# Side-chain replacements in a minibinder against a cyanobacterial acyl-CoA thioesterase

The target was an acyl-CoA thioesterase from Cyanophyceae.

Target sequence: MSFVYSYTIRLSDTDAAGVVYFANILTIFHEAYEEFLAAEGIDLNGLIQEGSVALPIARCSLNCLKPLVCGDRVLVNLALQSLRDRGFELSYEVVAQSDPKIISARGSTRHVCIDPQKRLKVALPKQIARSLQSLPHAVEQ

Starting minibinder: MNIGVDTDFPYNKDGSIEIYAKLEFKDLGLTALAYAYLDKDGNVSVTVKDNKGKIRKYRAKVKSAMDALHAALYYAAESLENN

Predicted starting complex, target first:
């Protein structure tokens, strides 16, 4: 079952020209990722407070393809780009809710699993790896 | 407009975060590089090098690495929009 995050573009997401400021799309990606983990029963905040592992972003990318304006209803589709012992990469696609063939943005995030006290890569907890594997795999372009 | 962003986020033992960001306005062929340093107290410094090699420096207070990235990209975009 794919995971889809529904989002309505807010006025605060837009710049003086009335279109979504591109960096806010990265925030929307991260929100979709957080909601996926929450839907899988993974409390990202709880992991940070326990201090046993952290899943920081090590790399991200974004391509803005079409402008978005306040009130636009979009779907953010998550896919698993790669899964490794100590990290993973997700891909994101922002599409119009009214016509999902209209793609407004694409991007990716690469996450590493670390021991936050030692700042060393550690193995992903198996619960997290299993949850990530429930995502569809990204189609190679 | 076709905009590309690529970033790296190395994390340091002292809790500080470095952000290396590349911003492209692909339809215009313009590129800016931004480097941000976020300390553990939320103080960020941003250095931007625009497509003409001009360097500008900024400081801010932020709550997270994502906010620091937003600051870096904001200043990078400003550097290209004023060319």
């Amino acid at each position: 079952m794919s995971f889809v995050y529904s989002y309505t573009i807010r006025l605060s997401d837009t710049d003086a020209a009335g279109v979504v400021y591109f960096a806010n799309i990265l925030t929307i990606f991260h929100e979709a990722y957080e909601e996926f983990l929450a839907a899988e029963g993974i409390d990202l905040n709880g992991l940070i407070q326990e201090g046993s592992v952290a899943l920081p972003i090590a790399r991200c990318s974004l391509n803005c393809l079409k402008p978005l304006v306040c009130g636009d209803r979009v779907l953010v589709n998550l896919a698993l780009q790669s899964l490794r012992d100590r990290g993973f990469e997700l891909s994101y696609e922002v599409v119009a809710q009214s016509d999902p063939k209209i793609i407004s943005a694409r991007g990716s995030t690469r996450h590493v699993c670390i021991d936050p006290q030692k700042r060393l890569k550690v193995a992903l907890p198996k619960q997290i790896a299993r949850s990530l594997q429930s995502l569809p795999h990204a189609v190679e372009q | 407009m076709n905009i590309g962003v690529d970033t790296d986020f190395p994390y340091n033992k002292d809790g500080s975060i470095e952000i290396y960001a590349k911003l492209e306005f692909k339809d215009l062929g313009l590129t800016a590089l931004a480097y941000a340093y976020l300390d553990k107290d939320g103080n960020v410094s941003v250095t931007v090098k625009d497509n003409k090699g001009k360097i500008r420096k900024y400081r801010a207070k932020v709550k997270s690495a994502m906010d620091a990235l937003h600051a870096a990209l904001y200043y990078a975009a400003e550097s290209l929009e004023n060319n």

All structures and effects on binding described here were computed, and none was measured.

## 1. A77Y

The A77Y mutant ranked better than the starting design and became the parent. In the binder's first helix, A77 had touched only target F22, whereas tyrosine packed against both Y21 and F22. Wider coverage of this aromatic pair probably outweighed two losses elsewhere: the packing of binder Y11 on target R119, and a hydrogen bond from binder H70 to the backbone of target A23.

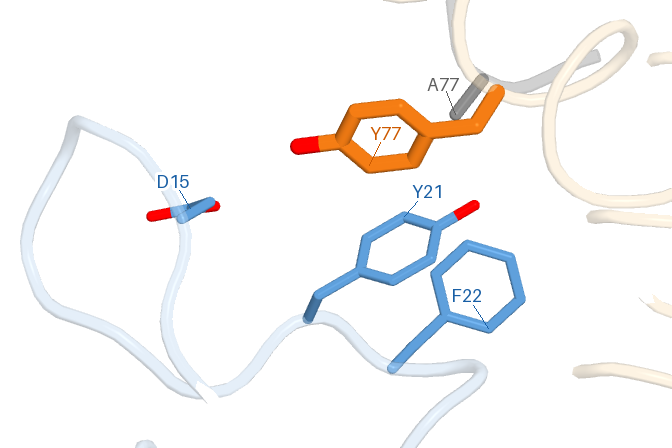
A77Y beside target D15, Y21 and F22, with the old side chain in gray, the new one in orange and target residues in blue. The close-ups each come from a single predicted structure, whose polar contacts are dashed; a bond that most other predictions lack is treated as absent in the text.

## 2. L23A/L73N

The calculation strongly disfavored L23A/L73N, and the parent was retained. Both binder leucines, L23 in the second strand and L73 in the first helix, had rested on target F22. The mutant could not be placed reliably on the target, plausibly because that ring lost nonpolar cover, although the two effects could not be separated.

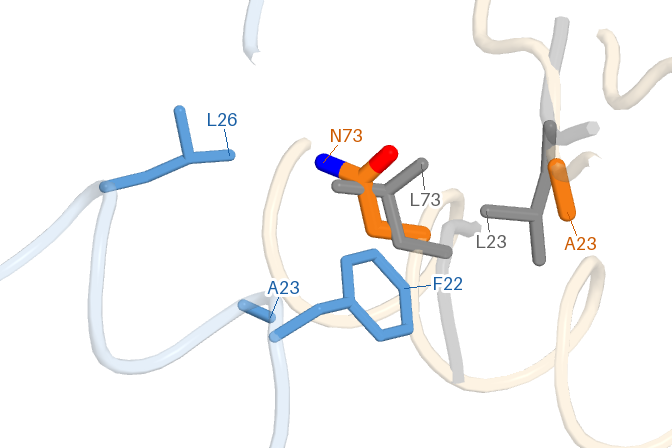
L23A/L73N, laid onto the parent's pose, with target F22, A23 and L26.

## 3. L73V

L73V ranked far worse and was discarded. The contact of leucine with target F22 gave way to an uncertain binding mode. Valine is also hydrophobic, but it is shorter and its β-branch suits helices poorly, so either reach or helix geometry may have suffered.

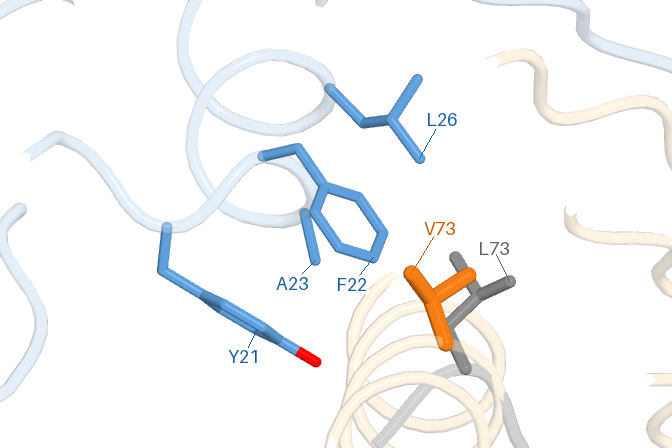
L73V near target Y21, F22, A23 and L26.

## 4. L73Q

With L73Q the modelled interface deteriorated sharply, and the parent again stood. No dependable arrangement of the complex emerged. Glutamine has the length that valine lacks, but its polar amide was presumably a poor substitute for leucine against the ring of target F22.

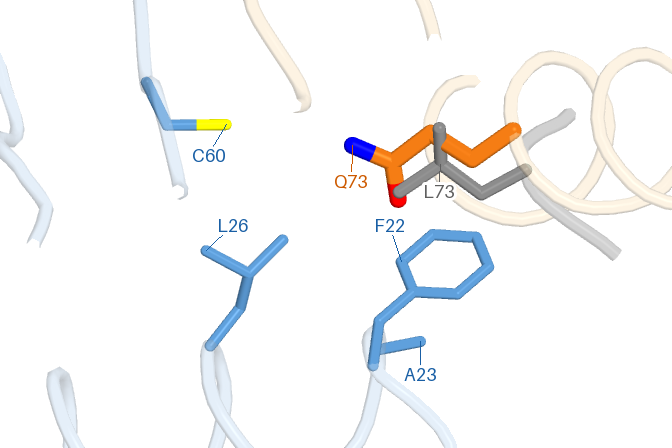
L73Q near target F22, A23, L26 and C60.

## 5. L73M

L73M ranked worse, though less severely, and was not kept. Methionine preserved the packing on target F22 and also reached A23 and L26 in the same helix. Touching more residues thus brought no advantage. The series suggested that this site needed both nonpolar character and the shape of leucine, which flexible methionine only approximated.

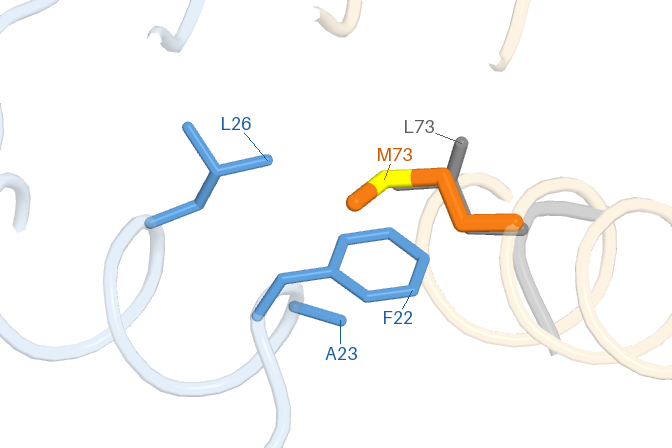
L73M beside target F22, A23 and L26.

## 6. I17D

I17D was disfavored by the calculation and set aside. In the binder's second strand, I17 had made no consistent contact with the target. Aspartate formed a salt bridge with target R119, and binder N12 gained a backbone hydrogen bond to the same residue. These gains did not explain the outcome; the cost may have lain in desolvating the charge or in the low strand propensity of aspartate.

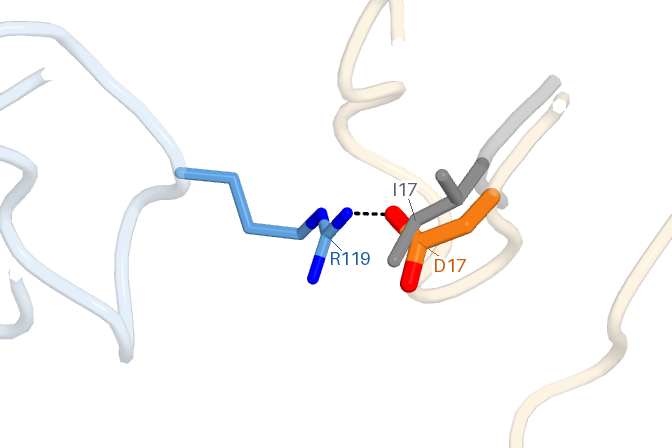
I17D beside target R119.

## 7. G15W

The G15W mutant ranked far worse and was dropped. Glycine, in the binder's second strand, had only grazed target R119, and with tryptophan the model found no convincing complex. The indole may have been too bulky, or the backbone may have needed a conformation accessible mainly to glycine.

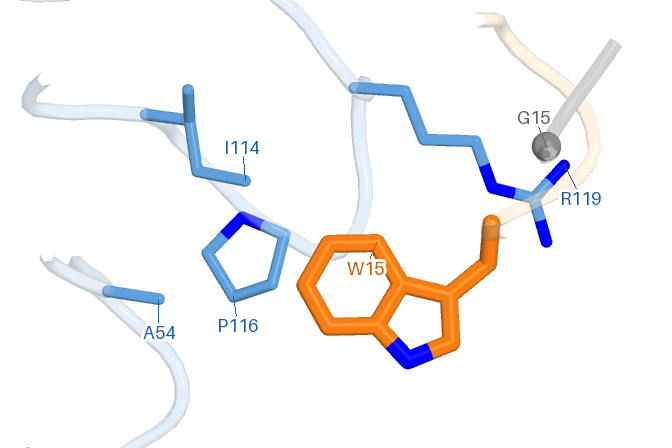
G15W near target A54, I114, P116 and R119.

## 8. D8S/L73A

A large deterioration of the modelled interface followed D8S/L73A, which was not pursued. Binder D8, in the first strand, had made only marginal contact with target A58, while L73 had packed on F22. The mutant's placement was unreliable. Truncating the leucine was the likelier cause, given the other results at position 73, but a contribution from serine could not be excluded.

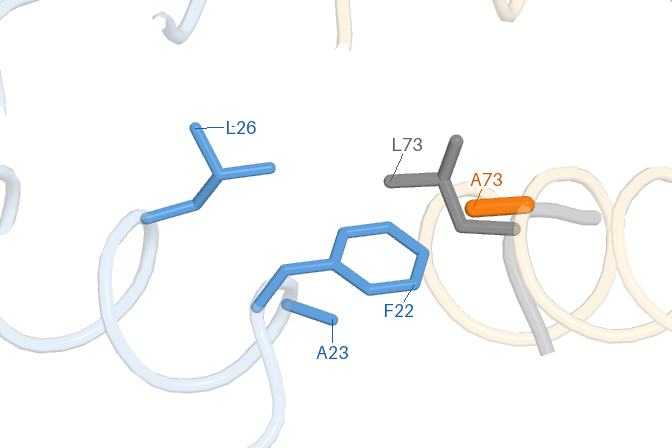
The L73A replacement near target F22, A23 and L26.

## 9. D8E

D8E left the ranking essentially unchanged, so aspartate was kept. Where D8 had brushed target A58, the longer glutamate packed on R59 and formed a salt bridge with it. Binder Y11 shifted from target P56 and I57 to R119, to which binder K13 also gained a backbone hydrogen bond. The new ion pair and this rearrangement together gave no net predicted benefit.

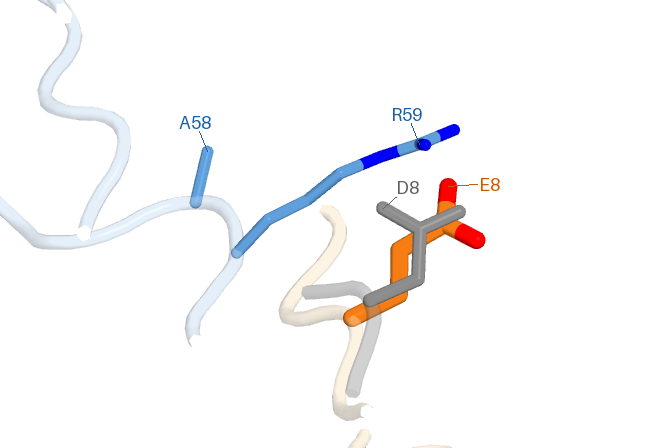
D8E beside target A58 and R59.

## 10. L73V/Y77I

L73V/Y77I was heavily disfavored and left the parent in place. The original helix residues had together covered target F22, with Y77 also reaching Y21, and the mutant yielded no trustworthy complex. Since L73V alone had done the same, the result showed only that isoleucine at position 77 did not compensate.

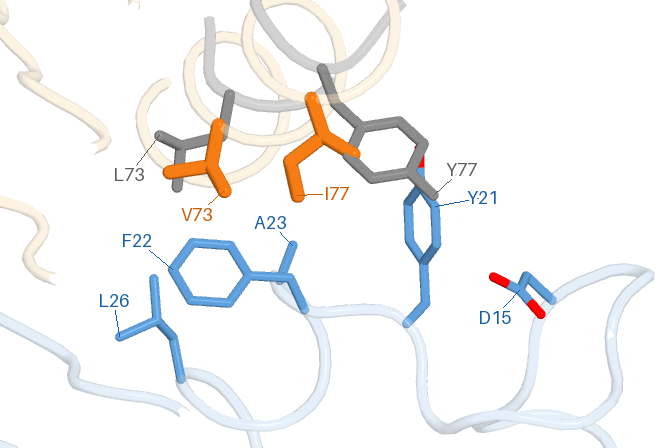
L73V/Y77I near target D15, Y21, F22, A23 and L26.

## 11. I3A

I3A ranked about level with the parent and was not adopted. In the binder's first strand, alanine gave up the packing of isoleucine on target C64 but retained the F22 contact and the backbone hydrogen bond to C64. Elsewhere, binder K26 lost its hydrogen bond to target N63, and binder Y11 traded one to I57 for packing on I114 and R119. Strand pairing appeared to matter more here than side-chain bulk.

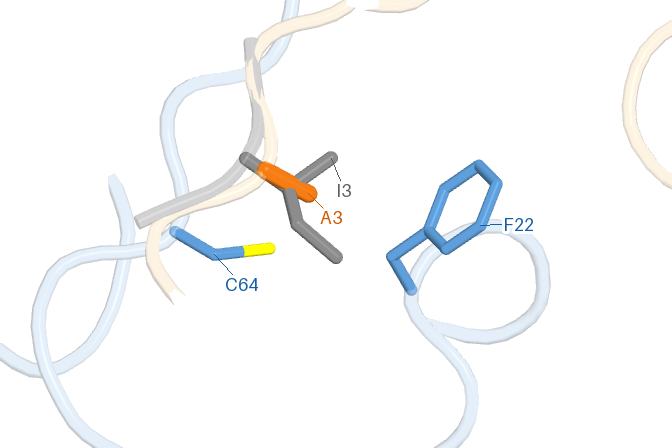
I3A beside target F22 and C64.

## 12. T7V

The modelled interface improved with T7V, and this mutant became the parent. Binder T7 had paired with target C60 through the backbone, packed on it and made a further hydrogen bond to its main chain. Valine, similar in shape but lacking the hydroxyl, kept the pairing and packing, which suggested that a nonpolar group suited the site. Neighboring changes may also have contributed: binder D8 packed on target R59, and binder Y11 left P56 and I57 to pack on I114 and hydrogen-bond to the R119 backbone.

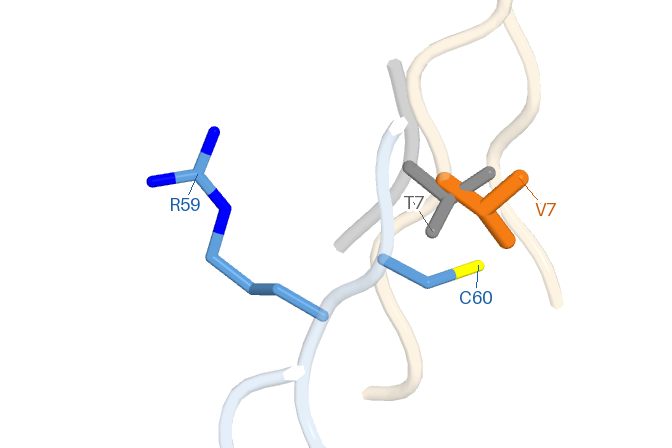
T7V beside target R59 and C60.

## 13. N2R

N2R was favored by the calculation and carried forward. In the binder's N-terminal loop, asparagine had scarcely reached target C64 and L65, whereas arginine packed on L65. No salt bridge appeared, so the benefit probably came from its long aliphatic segment. Binder H70 meanwhile lost packing on target N24 and an intermittently seen hydrogen bond to the A23 backbone.

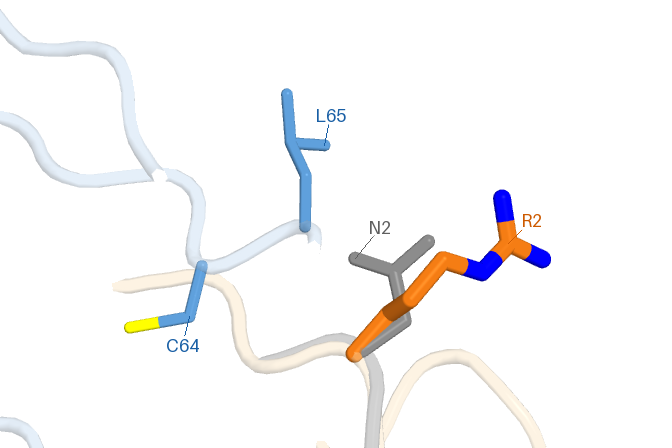
N2R beside target C64 and L65.

## 14. P10I/I17T

The double mutant P10I/I17T ranked better and succeeded the parent. Position 10, in the binder's first strand, had no persistent target contact before or after, while T17 introduced a hydrogen bond to target R119. Binder Y11 moved from target I114 back to P56 and I57, regaining its hydrogen bond to the I57 backbone. Binder D8 lost its packing on R59, and binder K13 its backbone hydrogen bond to R119.

Removing proline may have regularized the strand, and threonine, unlike aspartate, offered a polar group on an uncharged, strand-favoring side chain. Neither replacement was examined alone, so the gain belonged to the pair.

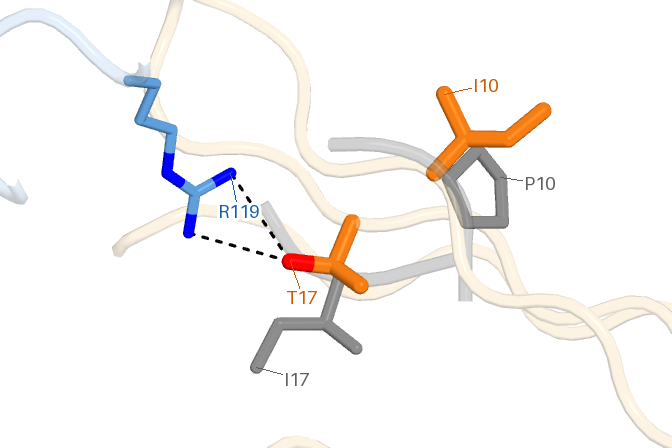
P10I/I17T with target R119.

## 15. N12E

The calculation was indifferent to N12E, and asparagine was retained. Both residues, in the binder's first strand, made a backbone hydrogen bond with target R119. Glutamate formed no salt bridge with that arginine, so its charge apparently added little.

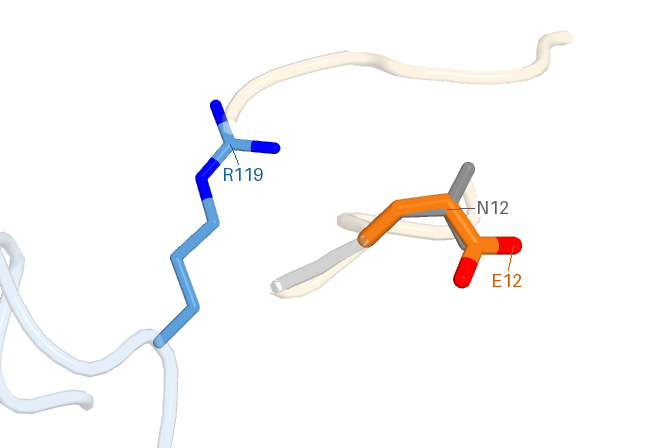
N12E beside target R119.

## 16. Y77W

Y77W ranked much as the parent did and was not taken further. Tryptophan packed on target Y21 and F22 just as tyrosine had. One ring seemed sufficient to cover this pair from the binder's helix.

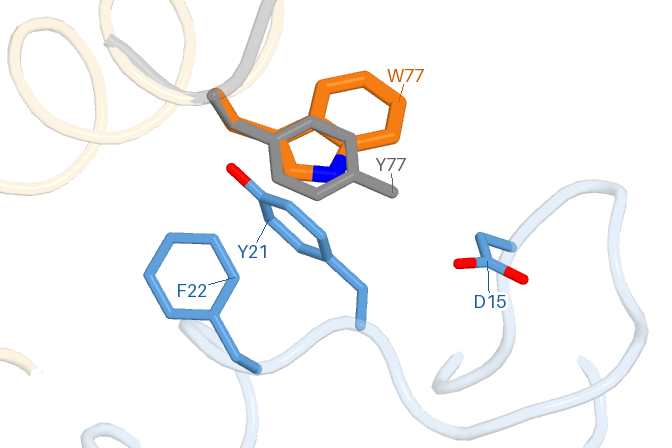
Y77W beside target D15, Y21 and F22.

## 17. Y74F

With Y74F the modelled interface neither improved nor deteriorated, and tyrosine stayed. Either ring at this position in the binder's helix lay only at the fringe of target Y21, and the hydroxyl appeared dispensable.

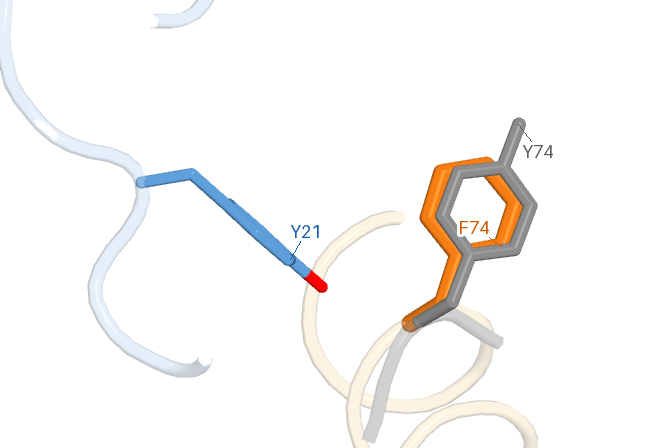
Y74F near target Y21.

## 18. V7A

V7A made no appreciable difference to the ranking, and valine was kept. Alanine preserved the backbone hydrogen bond with target C60 but no longer packed on it. The earlier gain from T7V therefore probably owed more to removing the hydroxyl than to packing by valine.

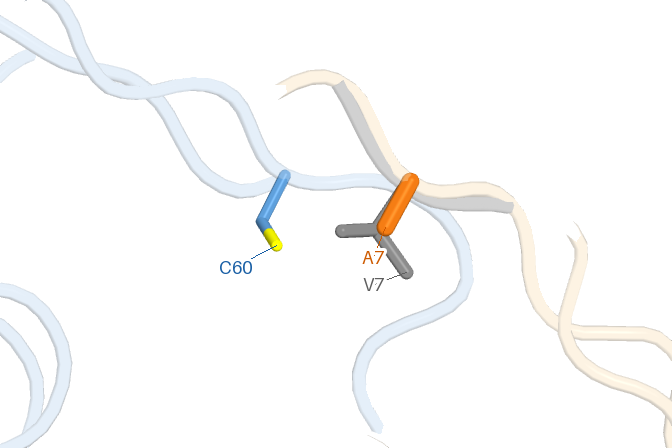
V7A beside target C60.

## The final design and the target's preferences

The best design was the parent established by mutant 14, N2R/T7V/P10I/I17T/A77Y. It ranked far better than the starting design, and its interface was predicted with confidence.

Final minibinder: MRIGVDVDFIYNKDGSTEIYAKLEFKDLGLTALAYAYLDKDGNVSVTVKDNKGKIRKYRAKVKSAMDALHAALYYAYESLENN

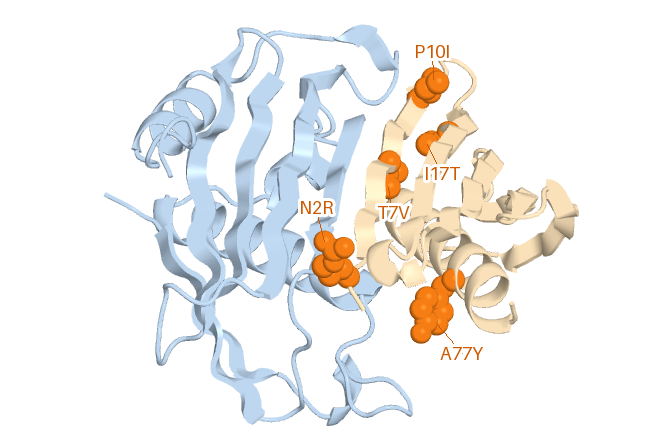
The final complex, with the target in pale blue, the binder in pale orange and the side chains that differ from the start as orange spheres.

The predictions favored a binder that paired a strand with the target and enclosed target F22 in nonpolar side chains. Binder I3, V5, V7 and F9 made backbone hydrogen bonds with target C64, L62, C60 and A58, respectively. Alanine was tolerated at positions 3 and 7, and a nonpolar residue was preferred to threonine at 7. Binder I3, V5, L23, L73 and Y77 surrounded F22. Position 73 favored leucine over every alternative tried, and position 77 favored an aromatic ring, tyrosine or tryptophan, that also reached target Y21.

At the edges, the calculation favored the long arginine at binder position 2 against target L65 and, as a pair, isoleucine at 10 with threonine at 17 near target R119. It disfavored shorter or polar residues at 73, the bulk of tryptophan at 15 and aspartate at 17. Acidic replacements near target R59 and R119 brought no predicted gain, even when they formed salt bridges.